# Single replacements in a minibinder against a Suppressor of fused-like protein

Target sequence: MASESNMAICQAVVDAFKVRPKIMSYKDDNNKSETYIATSFNCPTPGINSYSTLELSDYPLMKDGVEHSVRLEILFACANDIDYWGNVIATAAFFIINDKWFCGPGVVYQDMVKIYDPKAKLQHLYFTTPFLWGDKPQTMYLPDKTVAFLQAILISESERLYLAEHGPDAFETLLQSEDADIANYEREPVV

Starting binder sequence: GLRAERDGDRWRVWYDPDGEDDDELIEEYYEEVASSAGSVLRRAVAQRARERGETELAAARRLLAAMFRQVEDEYTLDEFLRL

Predicted starting complex, target first:
Amino acid sequence: MASESNMAICQAVVDAFKVRPKIMSYKDDNNKSETYIATSFNCPTPGINSYSTLELSDYPLMKDGVEHSVRLEILFACANDIDYWGNVIATAAFFIINDKWFCGPGVVYQDMVKIYDPKAKLQHLYFTTPFLWGDKPQTMYLPDKTVAFLQAILISESERLYLAEHGPDAFETLLQSEDADIANYEREPVV
Amino acid sequence: GLRAERDGDRWRVWYDPDGEDDDELIEEYYEEVASSAGSVLRRAVAQRARERGETELAAARRLLAAMFRQVEDEYTLDEFLRL
């Protein structure tokens, strides 16, 4: 049953965040699909909120018109003095649900923050394997679906170009060596 | 509808279910936020316009309105698990 699997996914998110979330629902532009965003306040530290999609993995993940073997949930964390992070993550989810856009490690969704702030320096979402919440959550092998978790982080245009030229491994090595504060939407770009 | 105010070079955009759209300001806003080559927003708008047989501007207004719409519903964890 999708509800048993979705309860297990929800529990995995709660276990990772260690702070009981509130769940917000969002609807698309045609009121045909809905997505849920778990929000845990002051997680993983005070001043940061953590976000996770729930039930996004009920929708197929498409790559070049072919259903991918893995389904997704999206994680995110950022300074909590901005009130539209839930909208940003919900919008990314709706591109997957409605527009059938592929998402995976190393993928960039361009201008997702720019929609809400034209002056955003860190205007794009970059997706990678989760690292902010210790070693959780892990890929889940459920009876009806295999679910991977991806962490979105904010990147600048210069970082997107660097990533495109040098690849995800080089970019993530650079973020680590510069000790980039990935939950700070005003951090300086590392390139 | 989708509302907008411009204060110098800063924007304030929000959704008001009781108000009318600020058509001209929203068009200006759309062109600013969808200006990049490879803009995911511009591609999504073009697809929506084709699907519904509407102008790209009409599709942009509707899509942006959804993106700025506030949370539909809020649940505690316990409430969500009972859905």

The target is a Suppressor of fused-like domain-containing protein from leotiomyceta, possibly a single domain of it. The 83-residue minibinder lies across a helical face bearing target T91, F95, I115 and Y116, pairs a strand with target I23 and S25, and rests its last helix near target C10 and Y36. All structures are computed, and every change in binding reflects how a predictive model rates the interface, not a measurement.

## 1. R62→K

As a result of R62→K, much predicted affinity is lost. In the binder's third helix, arginine grazes target D29 and N30, while lysine grazes only D29. Binder D9 also loses its salt bridge to target K119. The positive charge is retained, and these small shifts do not readily explain the drop.

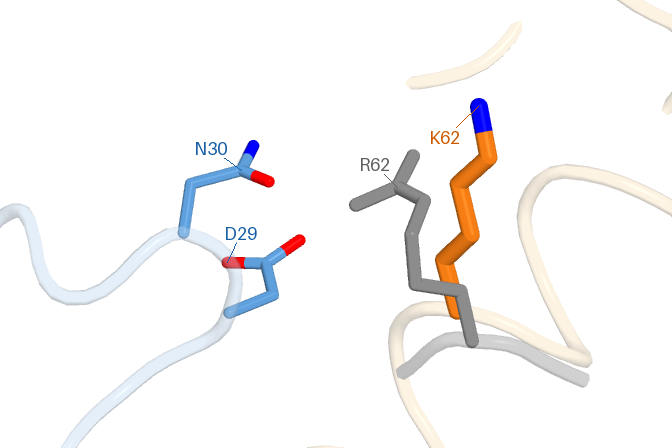
Binder R62→K near target D29 and N30, with the old side chain gray, the new one orange and target residues blue. Only one of the repeated predictions is pictured each time, with dashes for its possible hydrogen bonds; the text counts only contacts that most of the models share.

## 2. R82→E

The R82→E candidate, set against the best design so far, is a far weaker predicted binder. Neither residue, near the end of the fourth helix, makes steady target contact. Binder M67 and Y75 lose packing against target Y116 and I23, respectively, so the charge reversal may act indirectly.

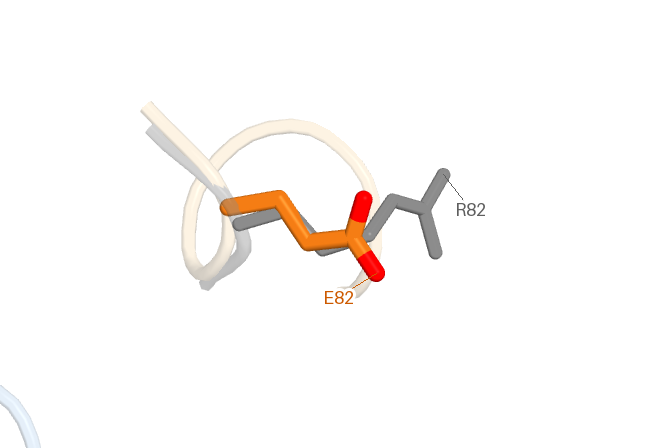
Binder R82→E, with no target residue close enough to draw.

## 3. L77→I

What L77→I produces is much weaker modelled binding. Leucine in the fourth helix lies against target V14 and R20, whereas isoleucine meets R20 and P21. Neighboring binder D78 loses its salt bridge to target R20. Branching nearer the backbone may fit this surface poorly, despite equal size.

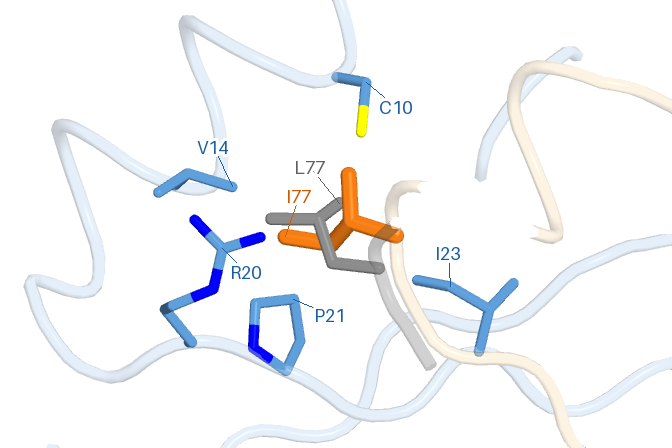
Binder L77→I among target C10, V14, R20, P21 and I23.

## 4. E72→T

Predicted engagement of the target by the E72→T candidate wanes sharply. This loop residue precedes the binder's pairing strand. Threonine keeps the backbone hydrogen bond with target S25 and bonds further to that residue, but gives up glutamate's packing against target K27. The added polar contacts apparently do not compensate.

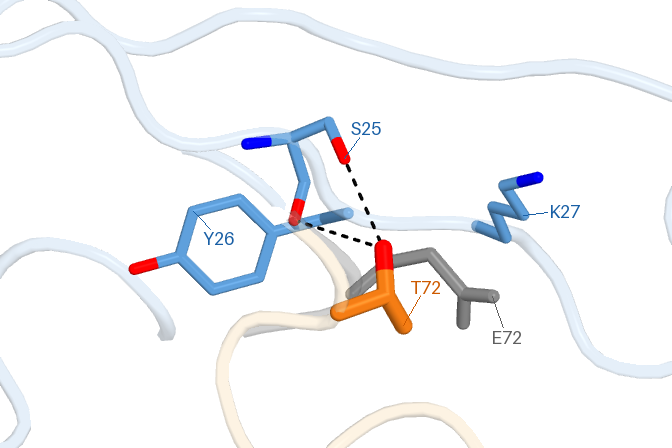
Binder E72→T beside target S25, Y26 and K27.

## 5. F68→Y

F68→Y is expected to weaken the complex greatly. Phenylalanine in the third helix rests on target I115 and Y116. The tyrosine candidate cannot be placed reliably, so its contacts are unknown. One possibility is that the added hydroxyl is costly to bury on this hydrophobic patch.

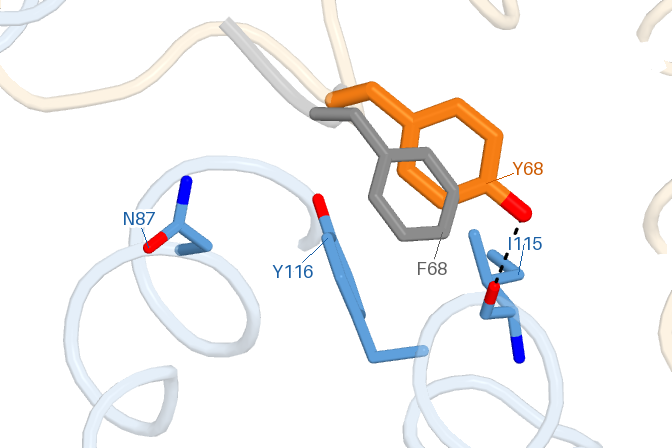
Binder F68→Y near target N87, I115 and Y116.

## 6. M67→I

The M67→I candidate is judged better in predicted binding than the best design so far, and is carried forward. Methionine in the third helix contacts target T91, F95, I115 and Y116, and its backbone hydrogen-bonds to N87 and Y116. Isoleucine retains just the packing on T91 and I115, while binder Q70 gains a hydrogen bond to target T91. A shorter, stiffer hydrophobic side chain may seat the helix more favorably.

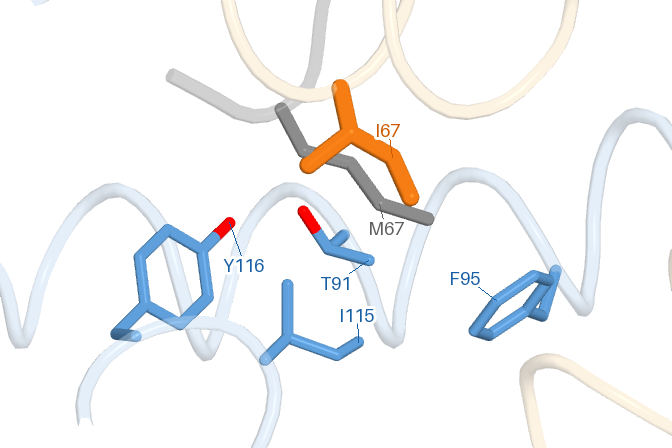
Binder M67→I against target T91, F95, I115 and Y116.

## 7. E72→D

With E72→D, a large share of computed affinity is lost. In the I67 design, binder E72 only brushes target S25, and aspartate brushes S25 and K27 without forming a salt bridge. Farther away, binder V40 loses contact with target F95 and Y109. The shorter acid seems to offer no useful packing, though the size of the loss is unexplained.

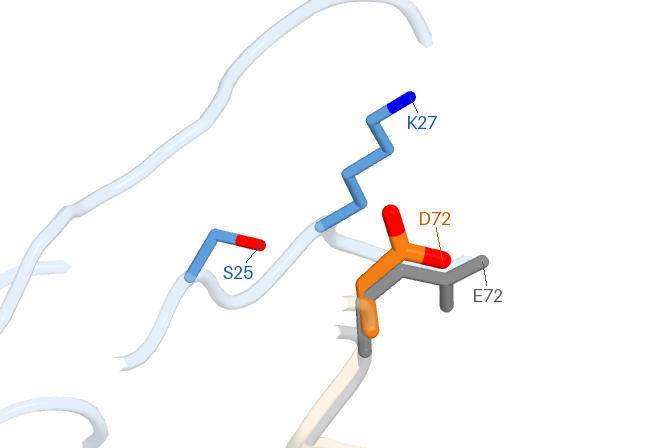
Binder E72→D near target S25 and K27.

## 8. L81→Q

Compared with the best design so far, the L81→Q candidate is predicted to bind far more weakly. Leucine in the fourth helix sits against target C10, which glutamine scarcely reaches, and binder V40 again slips from target F95 and Y109. A polar amide is probably a poor partner for the largely nonpolar cysteine.

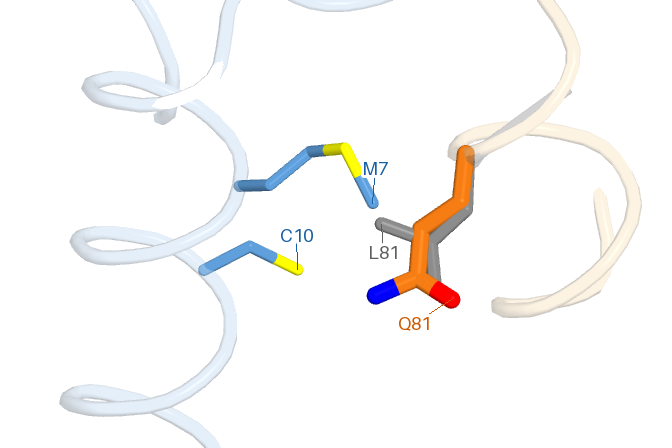
Binder L81→Q near target M7 and C10.

## 9. V71→T

V71→T produces much weaker predicted binding. The loop valine lightly touches target S25 and Y26. Threonine gains a backbone hydrogen bond with target K27, but the one between binder V40 and target Q110 disappears. The side chains are similar in shape, so the hydroxyl may favor a loop arrangement that suits the wider interface less well.

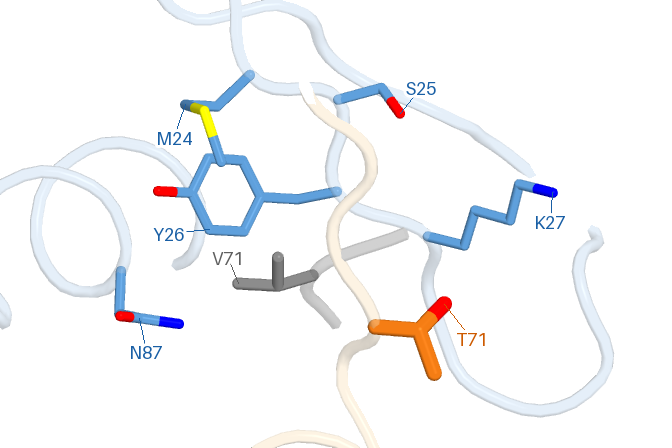
Binder V71→T near target M24, S25, Y26, K27 and N87.

## 10. E72→P

Modelled engagement by the E72→P candidate intensifies, and this becomes the best design so far, with I67 retained. Where glutamate only skims target S25, proline packs against target M24 and Y26. Binder D73 gains a salt bridge to target K27 and binder Y75 settles on target S25, although binder L81 leaves target C10. Proline plausibly supplies a nonpolar face and a stiffened loop, which neither threonine nor aspartate offers to the same degree.

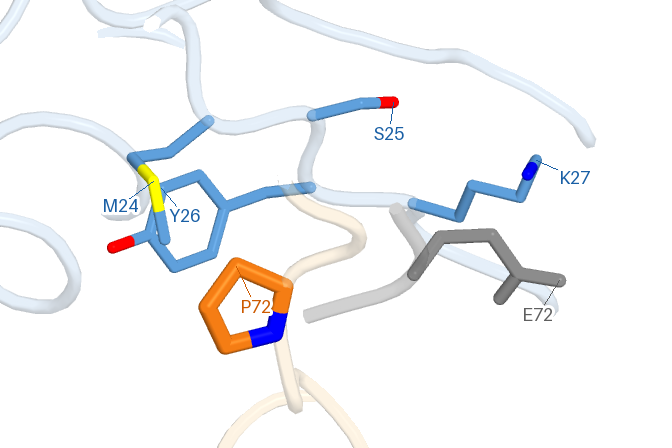
Binder E72→P beside target M24, S25, Y26 and K27.

## 11. E74→G

E74→G is expected to weaken the complex markedly. Glutamate on the pairing strand lies across target K22 and M24 and forms a salt bridge with K22. Glycine leaves only glancing contact. The loss probably reflects both the missing side chain and a more flexible strand.

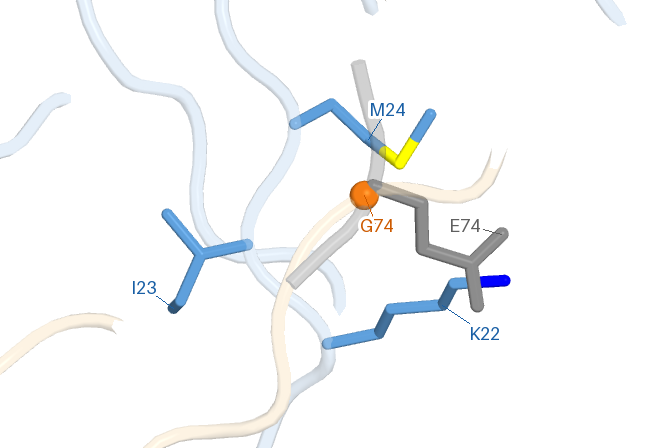
Binder E74→G opposite target K22, I23 and M24.

## 12. A44→V

Against the best design so far, predicted binding of the A44→V candidate is judged worse. Alanine in the second helix nestles against target F95 and W101, while valine keeps only F95. Nearby binder V40 loses target F95 and Y109, suggesting that the extra bulk displaces the helix from these aromatic rings.

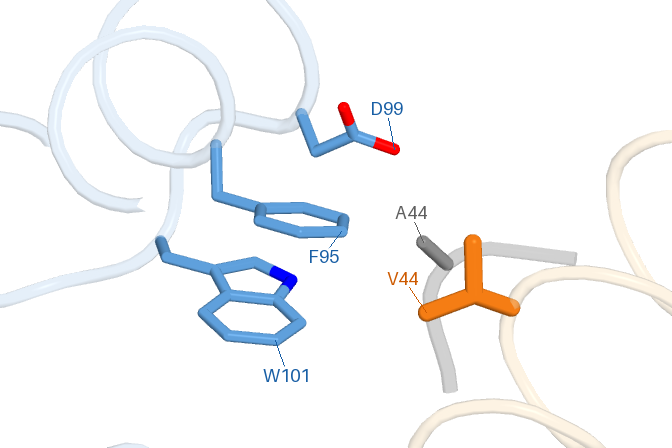
Binder A44→V near target F95, D99 and W101.

## 13. S39→K

As a result of S39→K, predicted affinity falls steeply. Serine, in the loop before the second helix, sits against target D111. Lysine finds no stable partner despite that nearby acid, and binder V40 loses its backbone hydrogen bond with target Q110. A long side chain may not suit this close approach.

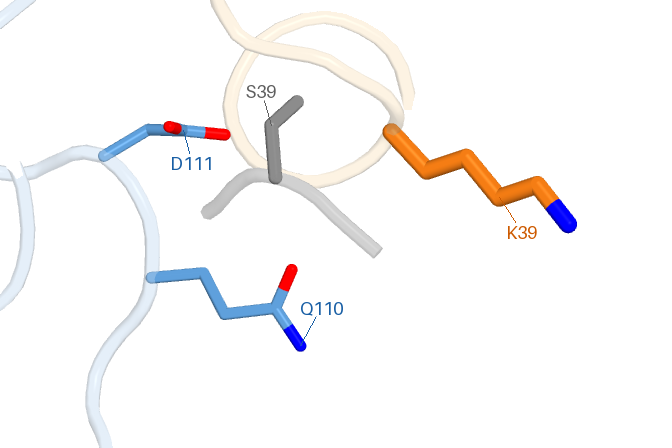
Binder S39→K near target Q110 and D111.

## 14. Q47→E

The Q47→E candidate is a roughly equivalent predicted binder and is not adopted. Both residues hydrogen-bond from the second helix to target W101. Glutamate drops the bond to the backbone of target D99 and brings like charges together there. The penalty appears small, perhaps because the W101 bond survives.

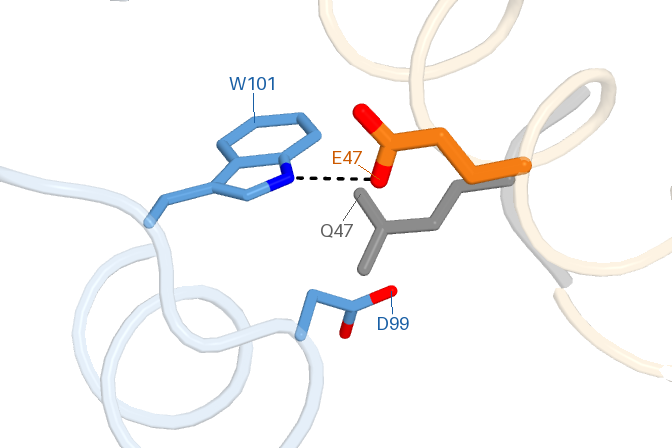
Binder Q47→E beside target D99 and W101.

## 15. D73→E

What D73→E produces is essentially unaltered modelled binding, so D73 stays. The longer side chain loses the salt bridge to target K27, but the strand's backbone hydrogen bond with target S25 remains. The pairing may matter more here than the charge contact.

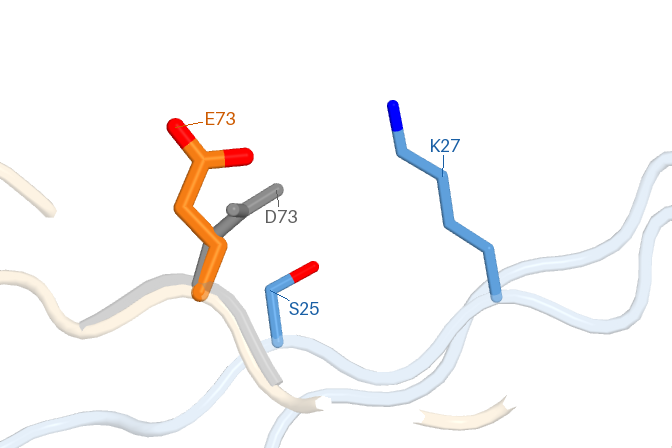
Binder D73→E beside target S25 and K27.

## 16. F80→W

Predicted engagement by the F80→W candidate persists about unchanged, and F80 is kept. Phenylalanine in the fourth helix lies among target C10, I23, Y36 and L54. Tryptophan retains these, reaches target A2, N6 and E55, and hydrogen-bonds to E55. The pocket seems to accept a larger ring without rewarding it.

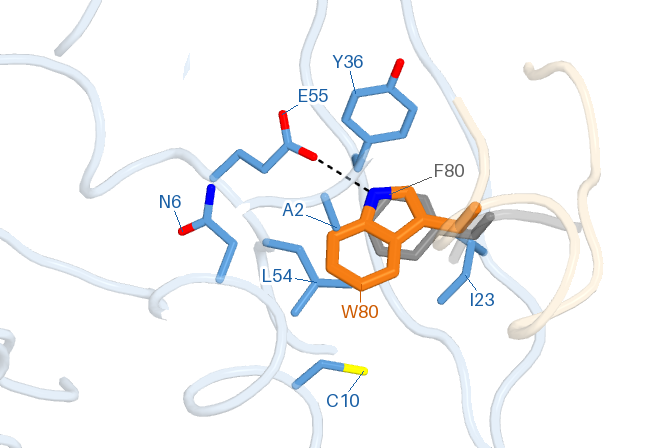
Binder F80→W among target A2, N6, C10, I23, Y36, L54 and E55.

## 17. S39→L

S39→L is expected to weaken the complex substantially. Leucine gives up the loop serine's contact with target D111 and merely grazes target Q110, while binder L41 leaves target I115. Since a charged and a hydrophobic replacement both fare badly, size or the loss of serine's hydroxyl is a likelier cause than charge.

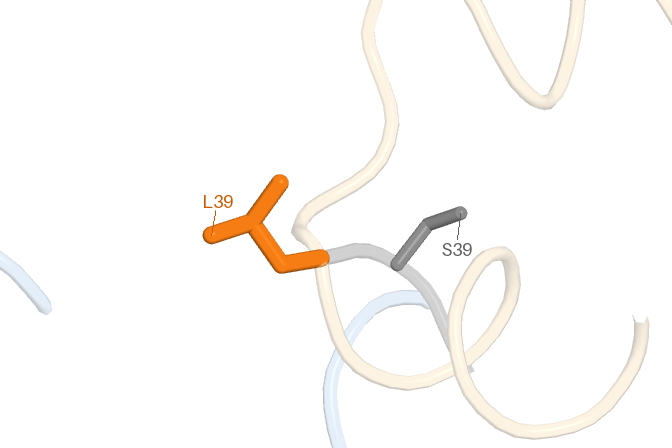
Binder S39→L, with the old binder laid onto the new pose and no target residue close enough to draw.

## 18. Q70→A

Predicted binding of the Q70→A candidate is judged about equal to that of the best design so far, which stands. Alanine keeps the loop's backbone hydrogen bond to target N87 but loses glutamine's bond to target T91 and packing on target F94. Binder F68 regains target Y116, which may offset this. The glutamine side chain appears dispensable in this design.

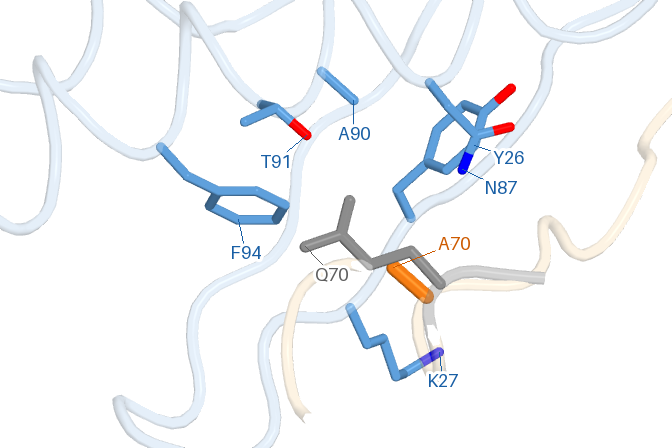
Binder Q70→A near target N87, A90, T91 and F94.

## Final design and what the target favors

The best design overall carries M67→I/E72→P. It is predicted to bind far better than the starting binder, with a confidently modelled interface.

Final binder sequence: GLRAERDGDRWRVWYDPDGEDDDELIEEYYEEVASSAGSVLRRAVAQRARERGETELAAARRLLAAIFRQVPDEYTLDEFLRL

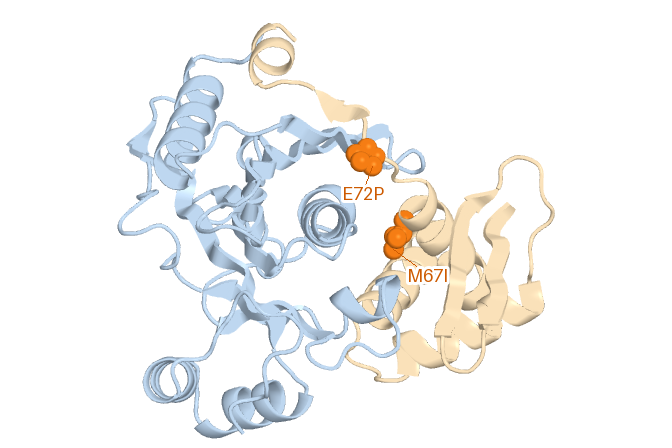
The final complex, with the target pale blue, the binder pale orange and side chains that differ from the start as orange spheres.

On the target's helical face, the predictions favor close nonpolar packing: isoleucine at binder position 67 against target T91, I115 and Y116, and phenylalanine at 68 against target I115. Small residues are preferred at binder 39 and 44, flanking binder V40, which contacts target F95, W101 and Y109 and pairs with the backbone of target Q110.

Along the target's strand, they favor valine at binder 71, proline at 72 against target M24 and Y26, and glutamate at 74 opposite target K22, with backbone pairing from binder 73 and 75. The last helix does best with leucine at 77 and 81 and an aromatic ring at 80. Binder positions 47, 70, 73 and 80 tolerate the replacements tried.

The predictions disfavor polar groups at binder 68, 71, 72 and 81, added bulk at 39 and 44, glycine at 74, and replacing the arginines at 62 and 82, although the contacts do not explain those last preferences. Extra hydrogen bonds or a broader footprint do not by themselves improve predicted binding.